A proline sits in a loop of our target, a UPF0033 domain-containing protein from Aureimonas, just ahead of a helix that mixes leucines with arginines and lysine. We will follow a 68-residue minibinder through a series of swaps against that surface.

The target's sequence was: MTAEGLDRKSAEANKGAARGETDLCGRLDLRGLKCPLPALRTRKALSRRAPGSRLSVLADDPLAPLDLAHLCRMEGHEAEPPVTLEGGGWRFEITKGERPASAPQ

The binder started as: EPKAEKYIKLFEEARKKGDEKAMIKIGAEAFRDMGYAGDTSSSLFELAYKALGGSRDEFLDRLEDYLQ

This is the structural model for those sequences.
Amino acid sequence: MTAEGLDRKSAEANKGAARGETDLCGRLDLRGLKCPLPALRTRKALSRRAPGSRLSVLADDPLAPLDLAHLCRMEGHEAEPPVTLEGGGWRFEITKGERPASAPQ
Amino acid sequence: EPKAEKYIKLFEEARKKGDEKAMIKIGAEAFRDMGYAGDTSSSLFELAYKALGGSRDEFLDRLEDYLQ
Repeated sequence: MTAEGLDRKSAEANKGAARGETDLCGRLDLRGLKCPLPALRTRKALSRRAPGSRLSVLADDPLAPLDLAHLCRMEGHEAEPPVTLEGGGWRFEITKGERPASAPQ
Repeated sequence: EPKAEKYIKLFEEARKKGDEKAMIKIGAEAFRDMGYAGDTSSSLFELAYKALGGSRDEFLDRLEDYLQ
């Protein structure tokens, strides 16, 4: 039973710590995806995050800047100006808004 | 917009029939063809989720599932 107990504690600690390298600033790489998937995937990722948290999104679809700006405006998120990436595409820094996404009235 | 009129007509026909799967398909294709930020695709999306009676987030999840 001792080996099982160590595995259980390690698994729970790893689960908390192993939320990945995106834990501190969250990162979502959507390069290669075409409209509207970058916007839809970003929306889903933001719906799962706490208000005030930040998400970095990579995308290279030509419509991504317009689509992500629209998403942020409609759902009340804040976005920094996109940063152009070497080799094409952009990085979008989005901060999840404090409002619940379900109440745009 | 001739594309916009096409999608609006197709959506209304699906709505009259209560064809939920068709409404999802038409909405997803409108987004793909005219963009997530497009005025017409956004308006059609709002009509679709309101007609289906679900939440906006639920409808968007269904569109994403249809697309991939």

The proline is target Pro36. At each step, a script altered the best design so far, the incumbent, and the variant was compared with it. Every structure and outcome here was a computed prediction, and none was tested in a laboratory.

## Step 1: Position 31

We begin with alanine in place of Phe31, which rested against target Pro36 from the binder's second helix. Predicted affinity turned out far higher, and the variant became the incumbent. Alanine still touched the proline, and now binder Tyr36 reached it too. Removing the bulky ring probably let the binder settle around the target's loop.

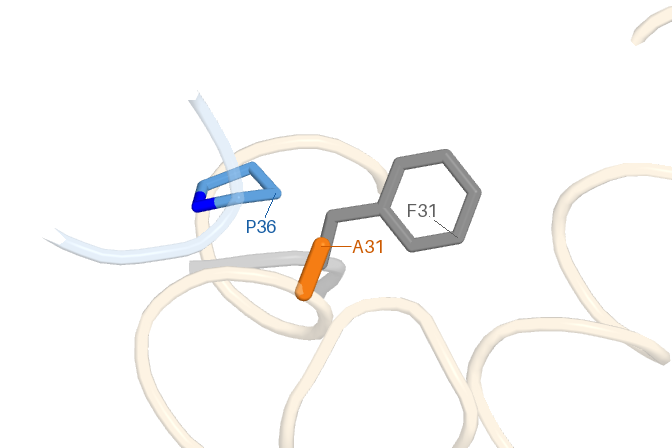
Alanine in place of Phe31 beside target Pro36, with the old side chain gray, the new one orange and the target blue. Throughout, dashed lines are the polar contacts of just the one model drawn; the text follows the consensus of the predictions, so the two can differ.

## Step 2: Position 61

Next came glutamate in place of Asp61, a fifth-helix residue that formed a salt bridge with target Arg43. This variant was predicted to bind far worse. Glutamate only grazed the arginine, and binder Tyr36 lost target Pro36. The charge was the same, so the extra carbon probably spoiled the geometry of the pair.

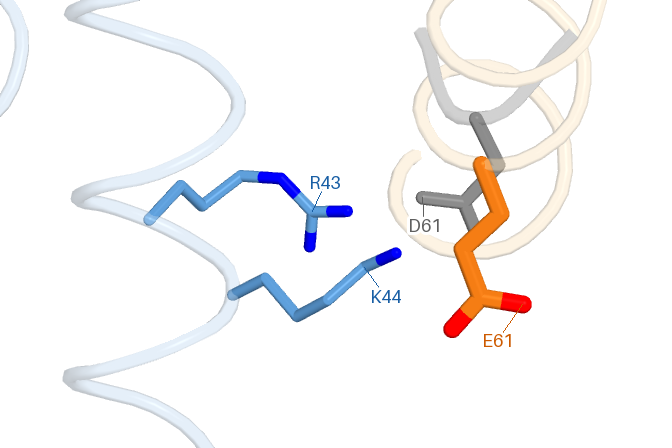
Glutamate in place of Asp61, with target Arg43 and Lys44.

## Step 3: Position 60

One residue back, we had aspartate in place of Leu60, which lay against target Leu40 and Arg43. The swap produced a loss in computed binding. Aspartate paired with that arginine but gave up the leucine, while binder Tyr36 lost its packing against target Asp67, His70 and Leu71. A new salt bridge apparently could not repay the lost packing.

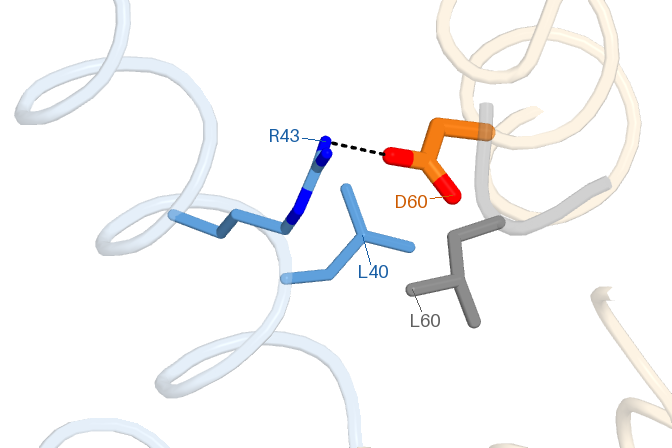
Aspartate in place of Leu60, with target Leu40 and Arg43.

## Step 4: Position 64

Now consider glutamine in place of Glu64, a fifth-helix acid that leaned on target Leu40 and made salt bridges to target Arg41 and Lys44. Modelled binding worsened sharply. No reliable arrangement of the complex emerged. Glutamine is similar in size but neutral, which suggested that the charge mattered.

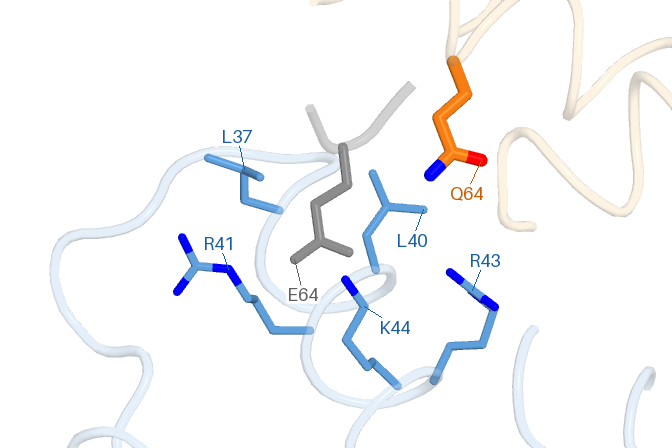
Glutamine in place of Glu64, overlaid on the incumbent's pose near target Leu40, Arg41 and Lys44.

## Step 5: Position 35

This step put isoleucine in place of Gly35, a loop residue that skimmed target Cys35, Leu63 and Asp67. So edited, the binder was expected to bind far less strongly. It could not be placed with confidence. Perhaps a side chain had no room there, or the loop needed glycine's backbone freedom.

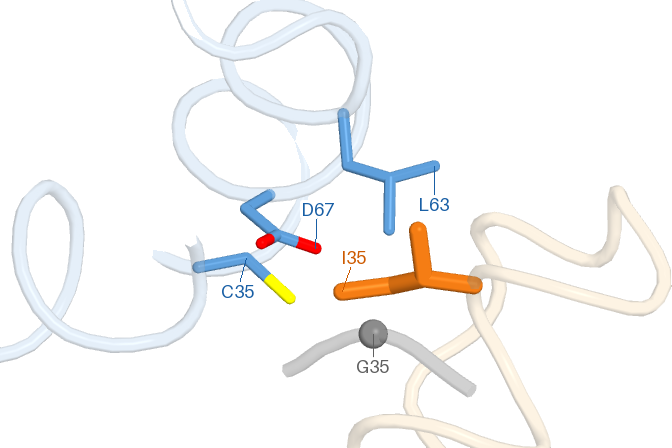
Isoleucine in place of Gly35, overlaid on the incumbent's pose near target Cys35, Leu63 and Asp67.

## Step 6: Position 64

Then came isoleucine in place of Glu64, the partner of target Arg41 and Lys44. Predicted affinity came out far lower. Isoleucine nestled against target Leu37, Leu40 and Arg41, but both salt bridges vanished and the binder shifted. Binder Tyr36 lost its backbone hydrogen bond to target Asp67, and binder Asp57 its bridge to target Arg43. Hydrophobic contact seemed a poor substitute for charge.

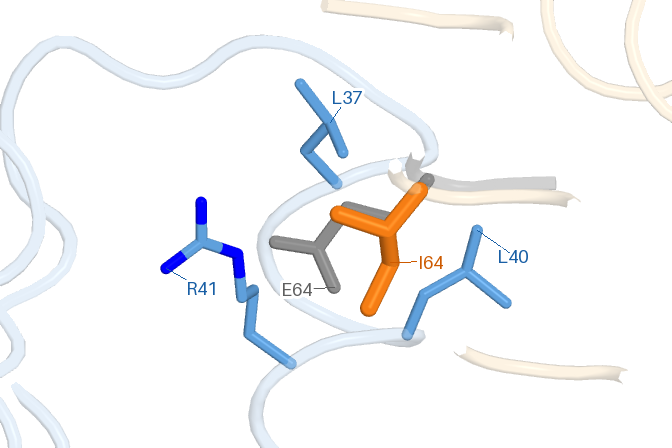
Isoleucine in place of Glu64 near target Leu37, Leu40 and Arg41, with the old binder overlaid on the new pose.

## Step 7: Positions 36 and 64

Two swaps arrived together, phenylalanine in place of Tyr36 and glutamine in place of the salt-bridging Glu64. From the third helix, the tyrosine touched target Pro36, Ala39, Leu40, Asp67, His70 and Leu71. The variant was computed to bind far worse. Its position on the target was uncertain. The glutamine alone had done as much, so the value of the tyrosine's hydroxyl remained unknown.

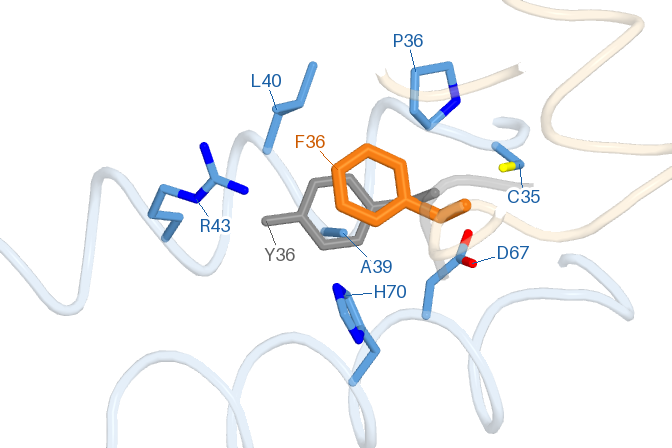
Phenylalanine in place of Tyr36, with target residues including Pro36, Leu40, Asp67 and His70.

## Step 8: Positions 15 and 32

Here we had lysine in place of both Arg15 and Arg32. The former, in the first helix, had no lasting target contact, and the latter, in the second, brushed target Cys35 and Pro36. The pair produced a large loss in predicted binding. Both charges were preserved, yet no dependable pose emerged, and this step alone could not assign the blame.

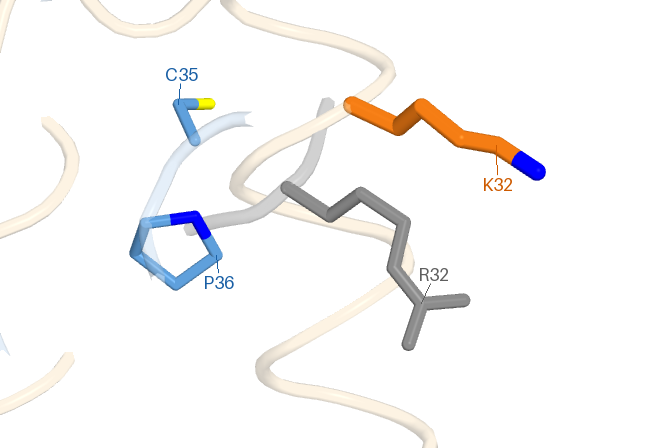
Lysine in place of Arg32, overlaid on the incumbent's pose near target Cys35 and Pro36.

## Step 9: Position 32

Lysine in place of Arg32 then came alone, at that same light contact with the target's loop. Computed binding worsened greatly. The pose was again uncertain, so this swap sufficed for the damage. Arginine's reach or its richer hydrogen bonding may have mattered, though its faint contacts did not explain so large an effect.

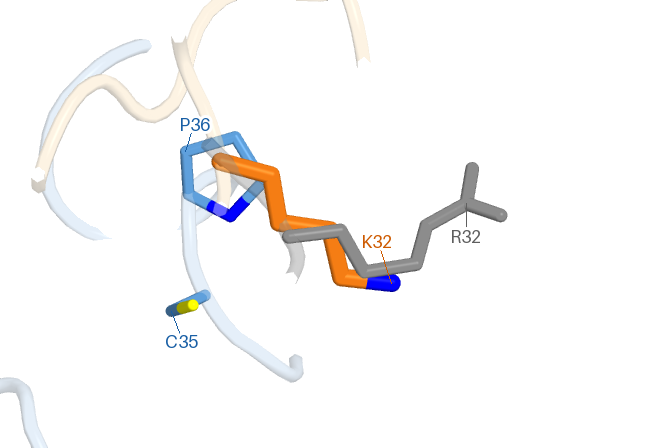
Lysine in place of Arg32 as a single swap, overlaid on the incumbent's pose near target Cys35 and Pro36.

## Step 10: Positions 1 and 54

The next pair was serine in place of Glu1 and methionine in place of Gly54, both loop residues without steady target contact. With these swaps, the binder was predicted to bind more strongly, and both were carried forward. Neither new residue engaged the target, so the contacts did not explain the gain, and neither swap could take sole credit.

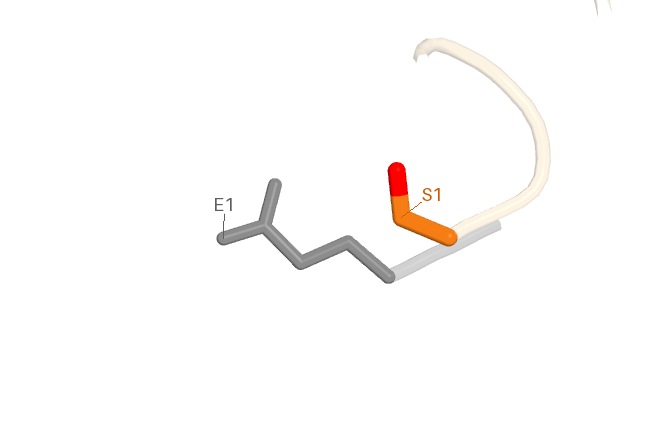
Serine in place of Glu1, with no target residue near enough to draw.

## Step 11: Position 35

We returned to the binder loop that grazed target Cys35, Leu63 and Asp67, with tyrosine in place of Gly35. Modelled affinity turned out far lower. The binder found no convincing pose. With a branched and an aromatic side chain both faring badly, this position appeared to need glycine's smallness or flexibility.

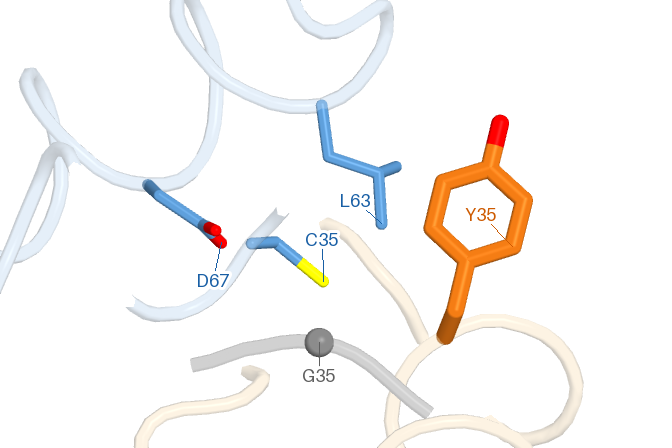
Tyrosine in place of Gly35, overlaid on the incumbent's pose near target Cys35, Leu63 and Asp67.

## Step 12: Positions 64 and 65

Now take lysine in place of Glu64 with serine in place of Asp65. The glutamate bridged target Arg41 and Lys44, while the aspartate scarcely reached the latter. This variant was expected to bind far worse. No trustworthy complex emerged. Repulsion between the new lysine and the basic patch was plausible, though the swaps were not separated.

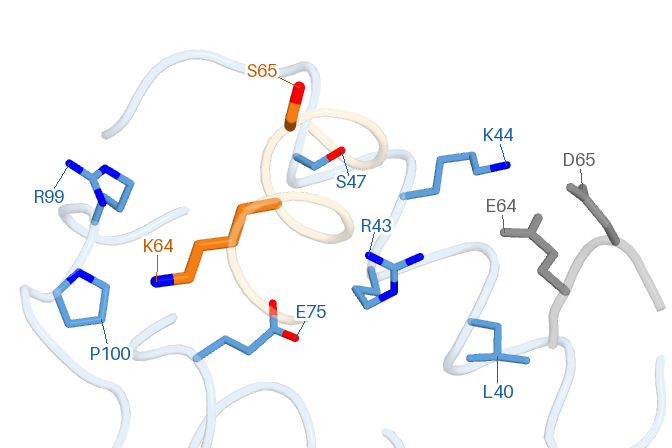
Lysine in place of Glu64 and serine in place of Asp65, overlaid on the incumbent's pose near target Leu40, Arg43 and Lys44.

## Step 13: Positions 31 and 61

This step combined leucine in place of Ala31, which touched target Pro36, with threonine in place of Asp61, which paired with target Arg43. Together they produced a steep loss in predicted binding. Leucine reached target Pro36 and Leu40, but binder Tyr36 lost the proline, and threonine offered the arginine only a hydrogen bond. Crowding, lost charge or both could have been responsible.

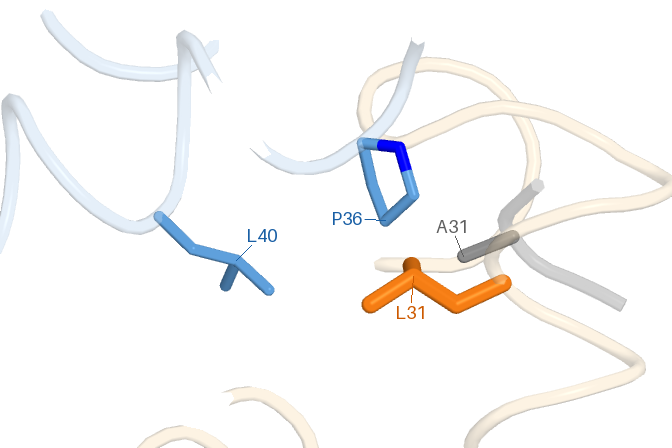
Leucine in place of Ala31, with target Pro36 and Leu40.

## Step 14: Position 31

Glutamine in place of Ala31 changed only that neighbor of target Pro36. Computed binding worsened severely. Glutamine kept the proline contact, but binder Tyr36 lost it, and a new bridge from binder Asp61 to target Lys44 did not compensate. Bulk again looked like the problem.

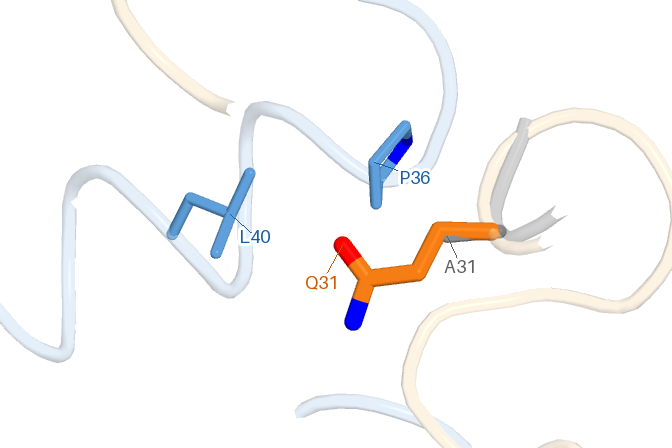
Glutamine in place of Ala31, with target Pro36 and Leu40.

## Step 15: Positions 32 and 37

Next were threonine in place of Arg32 and glutamine in place of Ala37. The arginine skimmed target Lys34 through Leu37. The alanine, in the third helix, sat against target Asp67 and His70, with a backbone hydrogen bond to that aspartate. The edited binder was predicted to bind far less strongly. Its placement was unresolved. Losing the arginine may have been enough, as it was earlier, but the glutamine could have contributed.

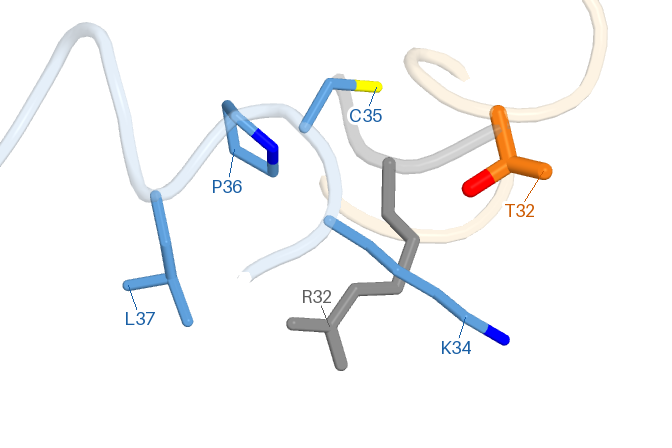
Threonine in place of Arg32, overlaid on the incumbent's pose near target Lys34, Cys35, Pro36 and Leu37.

## Step 16: Position 39

Further along the third helix came phenylalanine in place of Asp39, which had no regular target contact. Predicted affinity turned out higher, and this variant became the incumbent. The ring made no steady contact either, but neighboring binder Thr40 gained a hydrogen bond to target His70. The benefit was probably indirect, perhaps through how the helix sat.

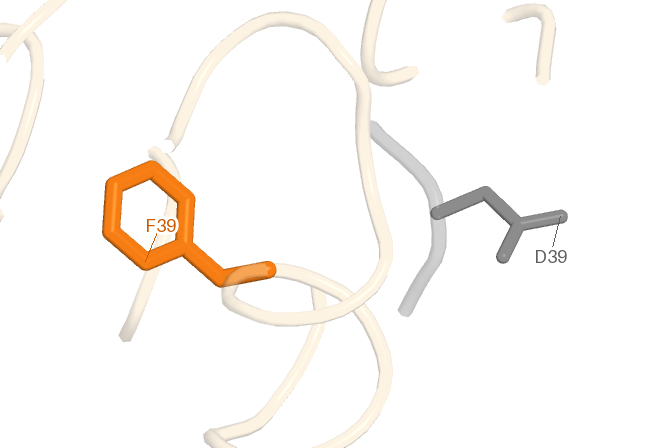
Phenylalanine in place of Asp39, with the old binder overlaid on the new pose and no target residue near enough to draw.

## Step 17: Positions 31 and 64

We then had phenylalanine in place of Ala31, beside target Pro36, and isoleucine in place of Glu64, opposite target Arg41 and Lys44. The variant was modelled to bind far worse. Both newcomers touched target Leu40, but the glutamate's bridges disappeared, as did a hydrogen bond from binder Arg32 to the backbone of target Cys35. Each residue had fared poorly before, so both probably contributed.

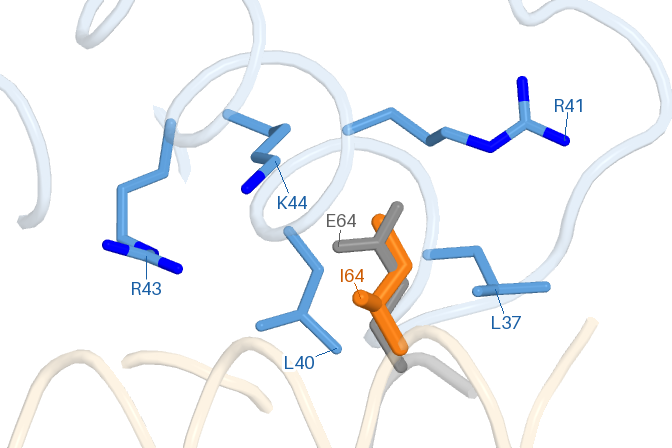
Isoleucine in place of Glu64, with target residues including Leu40, Arg41 and Lys44.

## Step 18: Position 31

Glycine in place of Ala31 removed the methyl group next to target Pro36. Predicted binding held about level, and the incumbent stayed. Glycine only brushed target Cys35 and Pro36, suggesting that alanine's merit lay more in leaving room than in its own contact.

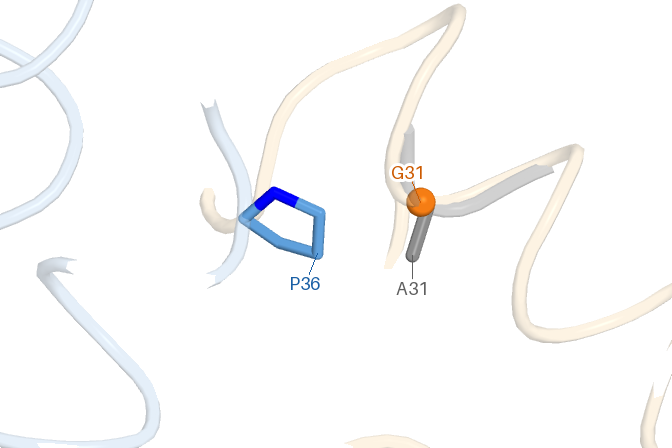
Glycine in place of Ala31, with target Pro36.

## Step 19: Position 68

At the binder's tail, alanine in place of Gln68 replaced a residue that hydrogen-bonded to target Arg41. This binder was expected to bind about as strongly, and the swap was not kept. Alanine merely grazed target Leu37 and Arg41, so that hydrogen bond seemed dispensable.

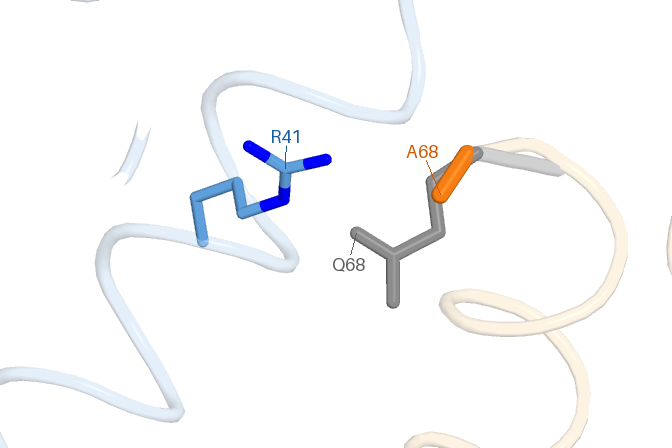
Alanine in place of Gln68, with target Arg41.

## What the predictions favored

The best design overall came from step 16, with serine in place of Glu1, alanine in place of Phe31, phenylalanine in place of Asp39 and methionine in place of Gly54. It was predicted to bind far better than the start, through a confidently modelled interface.

Its sequence was: SPKAEKYIKLFEEARKKGDEKAMIKIGAEAARDMGYAGFTSSSLFELAYKALGMSRDEFLDRLEDYLQ

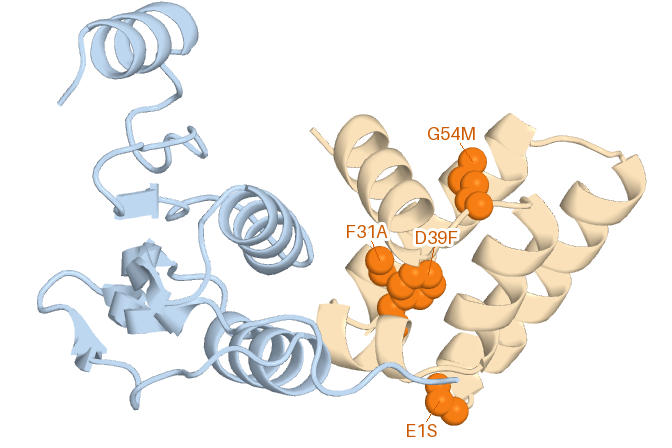
The whole final complex, with the target pale blue, the binder pale orange and side chains that differ from the start as orange spheres.

So what did this target want? Around its Pro36 loop, the predictions favored a binder that left room, with alanine or glycine at 31 and glycine at 35, and that kept arginine at 32. Binder Tyr36 and Ala37 packed broadly and made backbone hydrogen bonds to target Asp67, though neither was varied alone. Phenylalanine at 39 and the paired swaps at 1 and 54 helped without steady contact of their own.

Along the target's basic helix, the predictions favored leucine against leucine and acid against base. Binder Leu60 and Leu67 covered target Leu40 and Leu37, binder Asp57 and Asp61 paired with target Arg43, and binder Glu64 bridged target Arg41 and Lys44. The things to avoid in the binder were bulk at 31 or 35, an acid at 60, loss of the negative charge at 64, and even such seemingly mild swaps as lysine at 32 or glutamate at 61.